Engineer: The target is a cupin from Burkholderiales, possibly a single domain of the protein: MDIEAFKRKLIADGYLEIVEKTIEPNHVIDLHSHPYDVRALVLAGSATIACSGEAPRVYQAGDILEVEAGREHTEHYGPDGYSFLVGRRHRG

The starting nanobody, numbered sequentially along its chain, is: QVQLQESGGGLVQAGGSLRLSCAVSGSISNMEFMDWYRQAPGKQRELVASLSSSGSTEYADSVKGRFTITRDNAKNTVYLQMNSLKPEDTAVYYCHAISLRGGTIYRVQFYWGQGTQVTVSS

The two are predicted to dock like this:
Amino acid sequence: MDIEAFKRKLIADGYLEIVEKTIEPNHVIDLHSHPYDVRALVLAGSATIACSGEAPRVYQAGDILEVEAGREHTEHYGPDGYSFLVGRRHRG
Amino acid sequence: QVQLQESGGGLVQAGGSLRLSCAVSGSISNMEFMDWYRQAPGKQRELVASLSSSGSTEYADSVKGRFTITRDNAKNTVYLQMNSLKPEDTAVYYCHAISLRGGTIYRVQFYWGQGTQVTVSS
């Protein structure tokens, strides 16, 4: 899925805040949650995301990550950093 | 602030052609997508053609090969060239734009025109 197709799908599905992020190599984000749904396309690098109650999963370029509002998770970013395009969907 | 105004609609015989125009009062370069939708009486509004900021296009299957979406950045105008028109193309045609506004976080904004009637007689 190319970036424009991904943006079109995000918007169609109600993800109306869009963020481009780059994360430094080996960054770690401890257990947390956010009040909005996240859908993200990985552009480069890798991350291991572990949602509560599920096995950790590795995400690489081309993968799509989804984390629902309130879902607790950790993030461990790989040695090549991480770049992604993130849509946020607020429950309302 | 941003306004979209369609023109070029009218009555045309089947097999004929029309060109719709959508004038944008703001900068067209700020639009991630420029689209044409149509709505026939008693039916849901449907996407007809889409043009992305990179120039990629998509068309509904029912209009492929007959309709072409283009833009003129100098005139802040988007066009829909409609060829080989059929009675089933009869509808109100709407210009639609999606912009991404902001710095670090882009907020999606939607804009709609008022619509222009296209009537294709047999």
């Amino acid at each position: 899925m190319d970036i424009e197709a991904f943006k079109r799908k995000l918007i169609a599905d109600g993800y109306l805040e869009i963020v481009e992020k780059t994360i430094e190599p080996n960054h770690v984000i401890d257990l947390h949650s956010h009040p909005y749904d996240v859908r993200a396309l990985v552009l480069a690098g890798s991350a291991t995301i572990a949602c509560s109650g599920e096995a950790p999963r590795v995400y690489q370029a081309g993968d799509i990550l989804e984390v629902e509002a309130g879902r607790e998770h950790t993030e461990h970013y790989g040695p090549d950093g991480y770049s992604f395009l993130v849509g946020r969907r607020h429950r309302g | 602030q941003v306004q979209l105004q369609e023109s070029g609609g009218g009555l045309v015989q089947a097999g004929g052609s029309l060109r719709l125009s959508c004038a944008v009062s703001g900068s067209i370069s700020n639009m991630e997508f420029m689209d044409w939708y149509r709505q026939a009486p008693g039916k849901q509004r449907e996407l007809v053609a889409s043009l992305s900021s990179s120039g990629s296009t998509e068309y509904a299957d029912s209009v492929k090969g007959r309709f072409t979406i283009t833009r003129d950045n100098a005139k802040n105008t988007v066009y829909l060239q409609m060829n080989s028109l059929k009675p089933e193309d009869t509808a109100v045609y709407y210009c639609h734009a999606i912009s991404l506004r902001g710095g670090t976080i882009y907020r999606v904004q939607f804009y709609w025109g008022q619509g222009t009637q296209v009537t294709v007689s047999s």

Analyst: The structures and all effects on binding are model predictions, with no experiment behind them.

Engineer: What does S54A/S56D do in the binder's CDR2?

Analyst: It is expected to reduce affinity. Binder S54 hydrogen-bonds to target E4, on a helix, through both backbone and side chain, while S56 only grazes it. The mutant has no reliable bound structure. Alanine lacks the hydroxyl, and aspartate brings negative charge near the target's acidic D2 and E4, so either could be responsible.

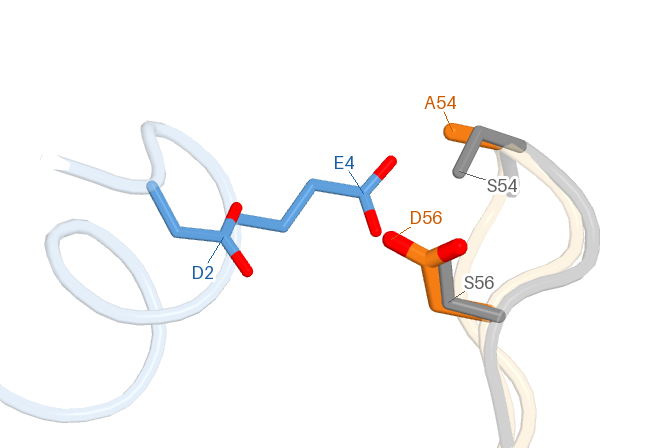
S54A/S56D near target D2 and E4, with old side chains in gray, new ones in orange and target residues in blue. The close-ups each come from a single predicted structure, whose polar contacts are dashed; only those that persist from model to model count as bonds in the text.

Engineer: What about F33P, in CDR1?

Analyst: That is expected to reduce affinity sharply. Binder F33 lies against target R8, on the same helix, and an aromatic face is a good partner for arginine. Proline removes that face and constrains the backbone, which may be why the mutant cannot be placed with confidence.

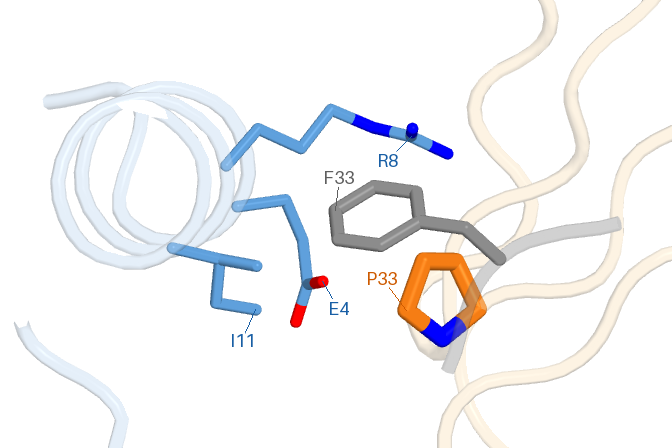
F33P with target E4, R8 and I11.

Engineer: And E32D, next door?

Analyst: Affinity is expected to fall. Binder E32 rests against target K7 and forms a salt bridge with it, despite the like charge of target E4 nearby. Aspartate keeps the charge but is one methylene shorter. Its contacts are uncertain, though the result suggests that reach matters here.

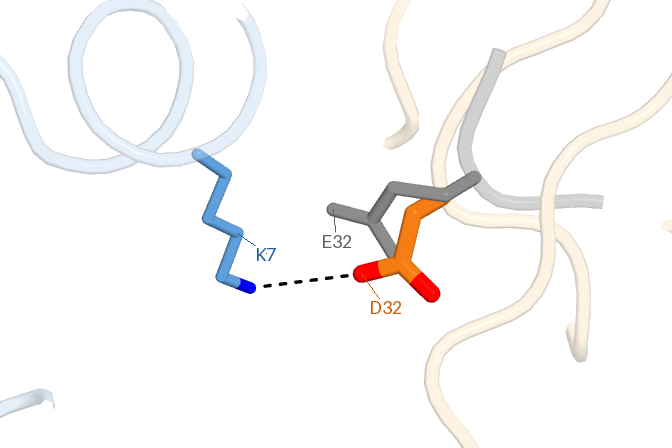
E32D beside target K7.

Engineer: How does S53G/Y106F, spanning CDR2 and CDR3, compare?

Analyst: It is expected to leave affinity about the same, so the starting design remains the incumbent. Binder position 53 only brushes target E4 as either residue. F106 loses the tyrosine's packing against target I18 but keeps the backbone hydrogen bond to it. That main-chain pairing with a target strand may matter more than the side chain.

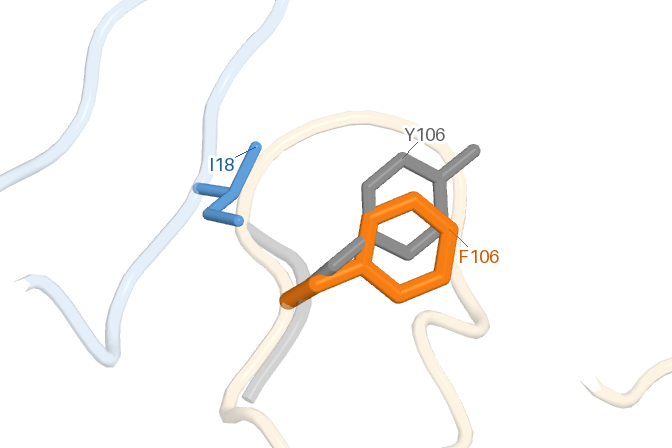
Y106F beside target I18.

Engineer: What happens with F33Y/I98S?

Analyst: A large reduction in affinity is expected. In the incumbent, F33 covers target R8 and I98, in CDR3, touches target I11. Tyrosine adds a hydroxyl to the ring, while serine trades a hydrophobic side chain for a small polar one. No dependable complex emerges, and the two effects cannot be separated.

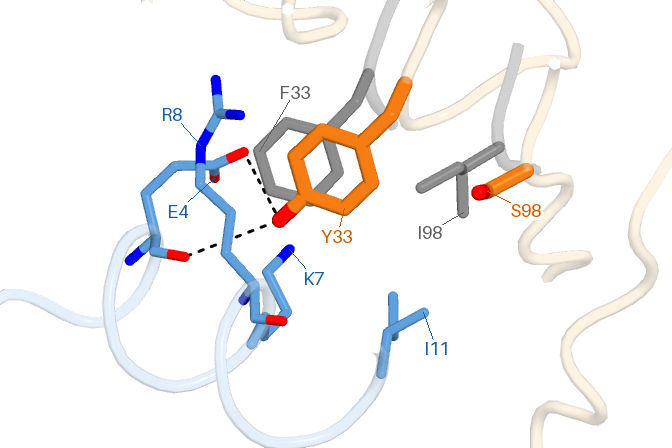
F33Y/I98S with target E4, K7, R8 and I11.

Engineer: And F33L alone?

Analyst: It is expected to reduce affinity greatly. Leucine is hydrophobic, but it cannot offer target R8 the flat ring of phenylalanine, and the binding arrangement becomes uncertain. Taken with proline, this suggests that position 33 needs a particular shape as well as a nonpolar surface.

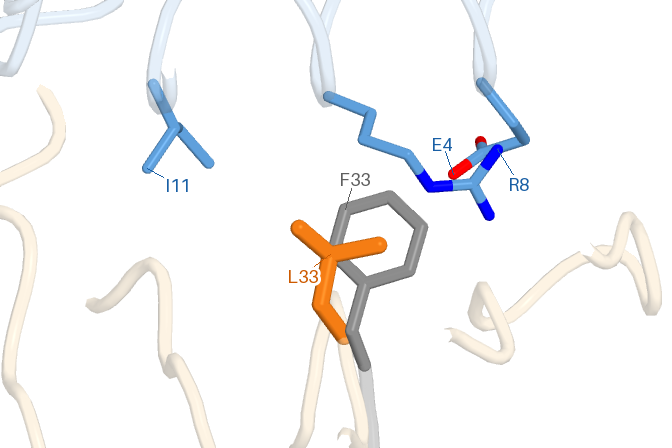
F33L with target E4, R8 and I11.

Engineer: What does R107Y do in CDR3?

Analyst: Little change in affinity is expected, and the incumbent stays. Binder R107 forms a salt bridge with target E17, on the strand, whereas tyrosine leans against that glutamate. The new packing may roughly compensate for the lost charge pair.

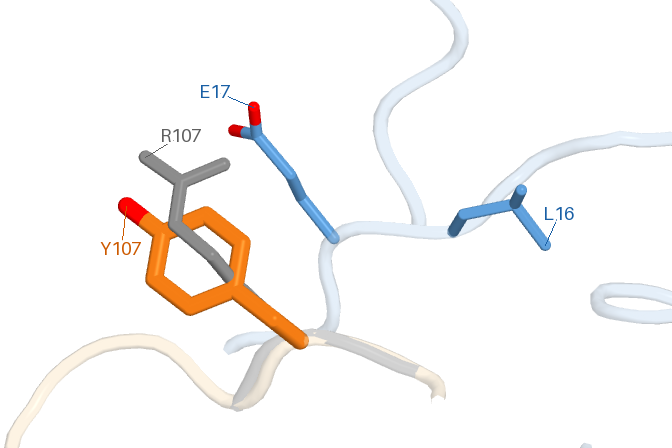
R107Y with target L16 and E17.

Engineer: Back in CDR2, what about S52A/S53G?

Analyst: Affinity is expected to hold about level, so neither replacement is kept. Binder S52 hydrogen-bonds to target E4, while A52 simply touches it, and G53 makes no lasting contact. The unfavorable approach of binder E32 to E4 also disappears, possibly offsetting the lost bond.

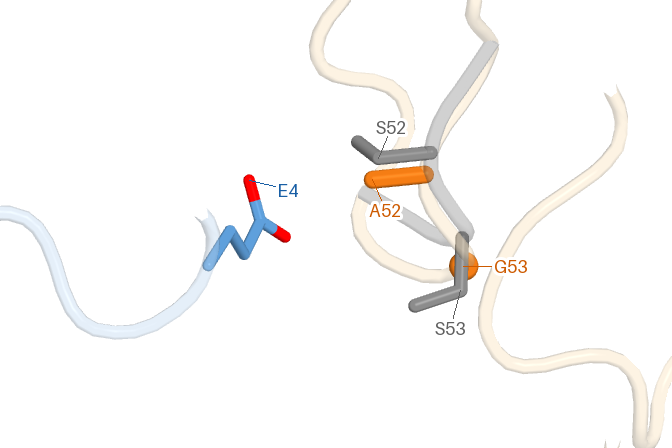
S52A/S53G beside target E4.

Engineer: How does S50A/V108L fare?

Analyst: This pair is expected to reduce affinity substantially. Binder S50, in CDR2, hydrogen-bonds to target R8. V108, in CDR3, nestles against target I11 and L16 and pairs with the L16 backbone. The mutant's contacts cannot be read reliably. Leucine might crowd this junction of helix and strand, or the missing hydroxyl might contribute.

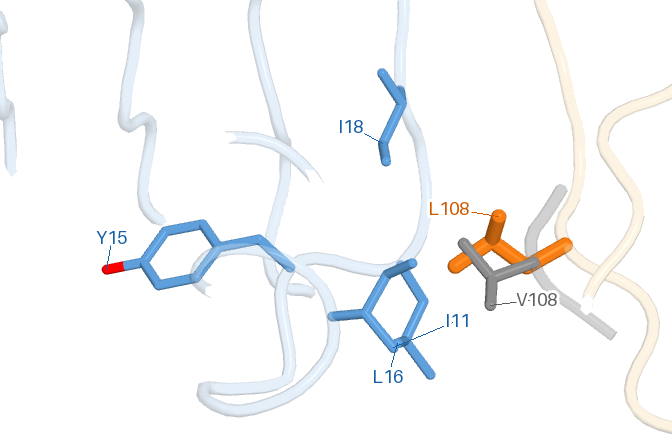
V108L among target I11, Y15, L16 and I18.

Engineer: And I105V/R107N, both in CDR3?

Analyst: Lower affinity is expected. Binder I105 lies across target E17 and V19, and R107 pairs with the charge on E17. Both replacements are shorter, and asparagine is neutral, so they may cover the strand less well. Without a trustworthy complex, that remains an inference.

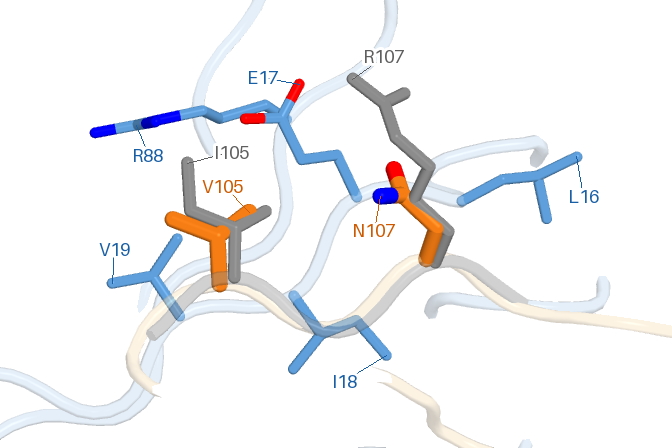
I105V/R107N with target L16, E17, I18, V19 and R88.

Engineer: What about F33Y/F110W?

Analyst: Affinity is expected to drop steeply. Binder F33 meets target R8, and F110, in CDR3, meets target I11 and L16. Both replacements enlarge an aromatic side chain, perhaps beyond the available room, and no convincing placement results. Both F33Y mutants fare badly, but each carries another replacement, so tyrosine's own cost is unknown.

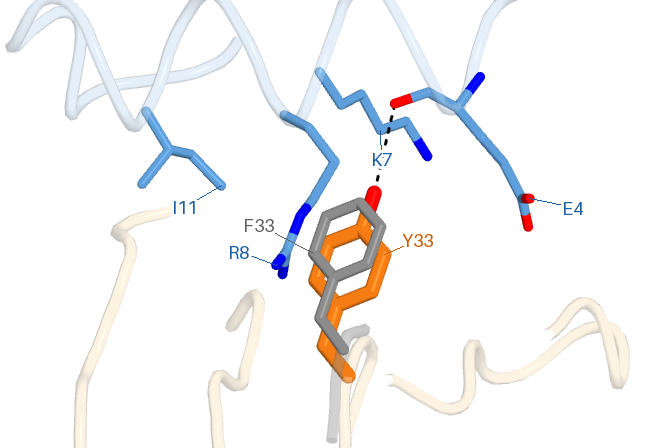
F33Y with target E4, K7, R8 and I11.

Engineer: What does S56K/V108P do?

Analyst: It is expected to enhance affinity, and this mutant becomes the incumbent. Where binder S56 only skimmed target E4, K56 forms a salt bridge with target D2, in a loop. P108 keeps the valine's contacts with target I11 and L16 but loses the backbone hydrogen bond, as proline has no amide hydrogen.

Elsewhere, binder S53 gains a hydrogen bond to E4 and L100 settles against target K7, while F110 leaves L16. The new charge pair and a stiffer CDR3 are both plausible contributors, but neither is isolated.

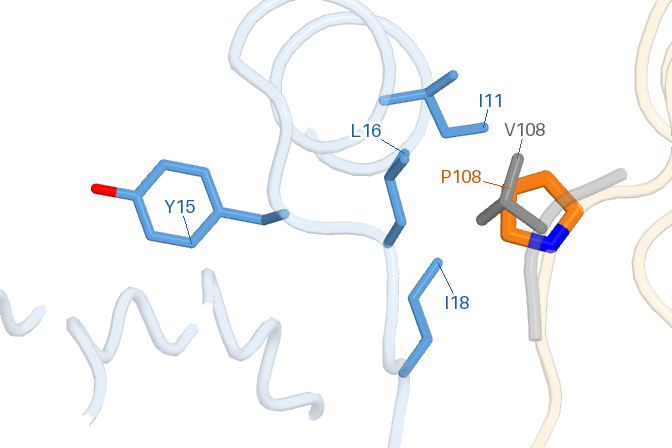
V108P among target I11, Y15, L16 and I18.

Engineer: What does R107Y do on this incumbent?

Analyst: Here it is expected to enhance affinity, so it is carried forward with K56 and P108. The salt bridge to target E17 again gives way to packing, but now the tyrosine also hydrogen-bonds to E17. The neighboring proline may position it differently. A replacement that looks neutral in one background can help in another.

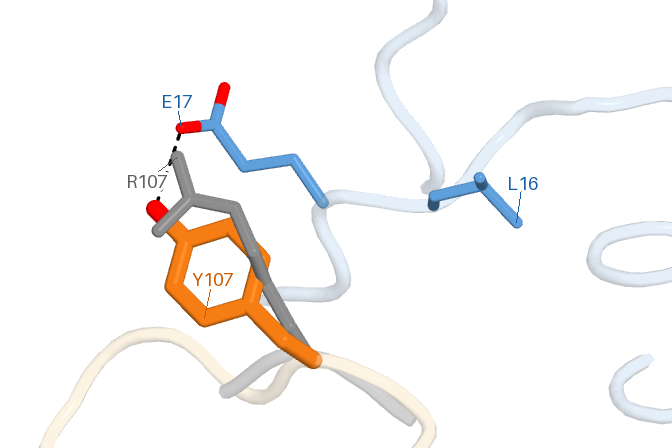
R107Y next to binder P108's target partner L16 and target E17.

Engineer: And I105N/P108M?

Analyst: That is expected to reduce affinity severely. Binder I105 provides a nonpolar surface for target E17 and V19, and P108 fits against target I11 and L16. Asparagine makes the first position polar, and methionine makes the second long and flexible. Either could disturb CDR3, though the mutant's structure is too uncertain to tell.

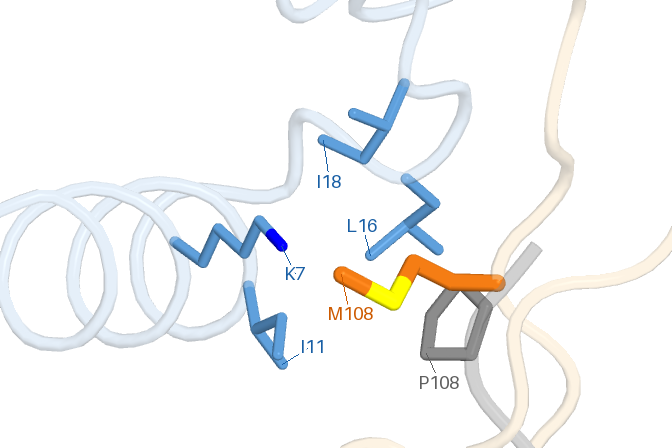
P108M with target K7, I11, L16 and I18.

Engineer: What about S54G/P108V?

Analyst: It is expected to reduce affinity, so the incumbent stands. G54 keeps the backbone hydrogen bond to target E4 but loses the side-chain one. V108 restores the backbone bond to target L16, keeps the packing with I11 and L16, and reaches I18. Binder F110 regains L16, and E32 moves clear of E4.

Against those gains, binder S53 loses its bond to E4 and L100 leaves target K7. The weaker hold on the helix may outweigh the extra strand contacts, but the loss cannot be assigned to one replacement.

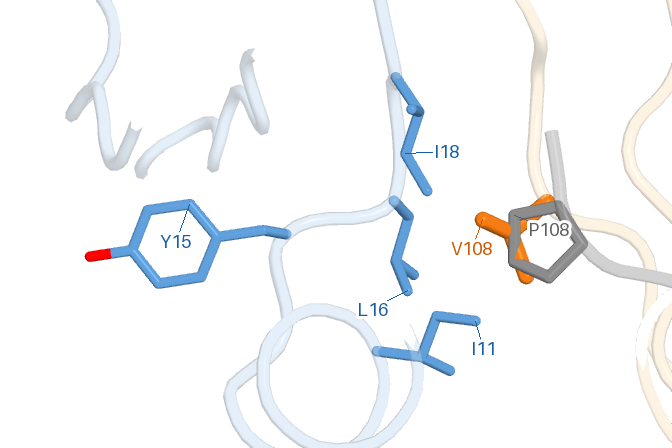
P108V among target I11, Y15, L16 and I18.

Engineer: How does S50V/S53K, in CDR2, turn out?

Analyst: Affinity is expected to rise, and both replacements join the incumbent. V50 exchanges the serine's hydrogen bond to target R8 for packing against it. K53 bonds to target E4 through its backbone, in place of the serine's side-chain bond, and binder F33 loses a contact with target K7. Lysine shows no salt bridge, although its charge may suit the acidic surroundings. The contacts alone do not clearly explain the gain.

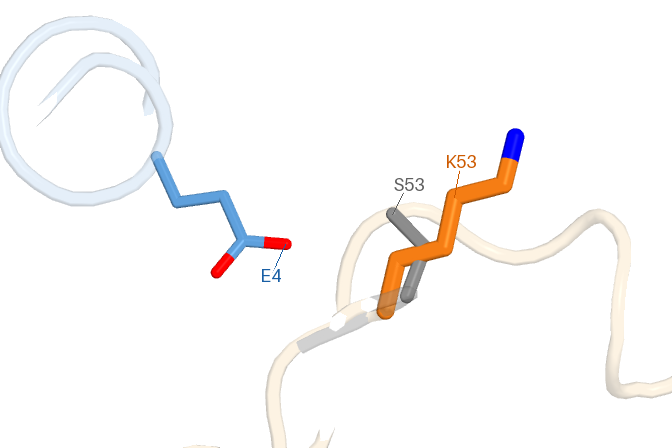
S53K beside target E4.

Engineer: Which design is best overall?

Analyst: The one carrying S50V/S53K/S56K/R107Y/V108P. It is expected to enhance affinity greatly over the start, although confidence in its modelled interface is only moderate. Its sequence is: QVQLQESGGGLVQAGGSLRLSCAVSGSISNMEFMDWYRQAPGKQRELVAVLSKSGKTEYADSVKGRFTITRDNAKNTVYLQMNSLKPEDTAVYYCHAISLRGGTIYYPQFYWGQGTQVTVSS

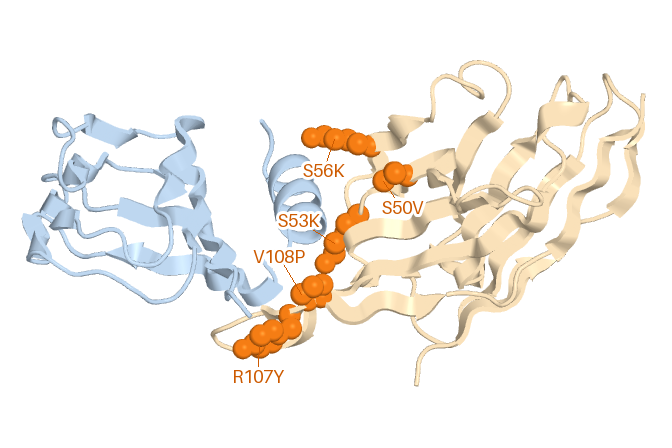
The final complex, with the target in pale blue, the binder in pale orange and side chains that differ from the start as orange spheres.

Engineer: What does this target want from a binder?

Analyst: The predictions favor gripping its helix and the adjacent strand together. On the helix, binder F33 lies against target E4 and R8, and proline or leucine there is very costly. Binder D35 forms a salt bridge with R8, and V50 adds nonpolar contact. Target K7 meets binder L100 and E32, where glutamate is favored over aspartate.

Around target D2 and E4, the predictions favor hydrogen-bond donors and positive charge: binder S52, S54, the backbone of K53 and the side chain of K56. Both mutants lacking the S54 hydroxyl fare worse, though each has a second replacement.

Along the strand, they favor binder I105 against target E17 and V19, backbone pairing between binder position 106 and target I18, and Y107 against E17, a contact that persists in the final model without its hydrogen bond. Compact P108 fits target I11 and L16, with F110 also covering I11.

On the weaker evidence of paired replacements, avoid added negative charge at binder position 56, smaller or polar side chains at 98 and 105, and bulkier ones at 33, 108 and 110.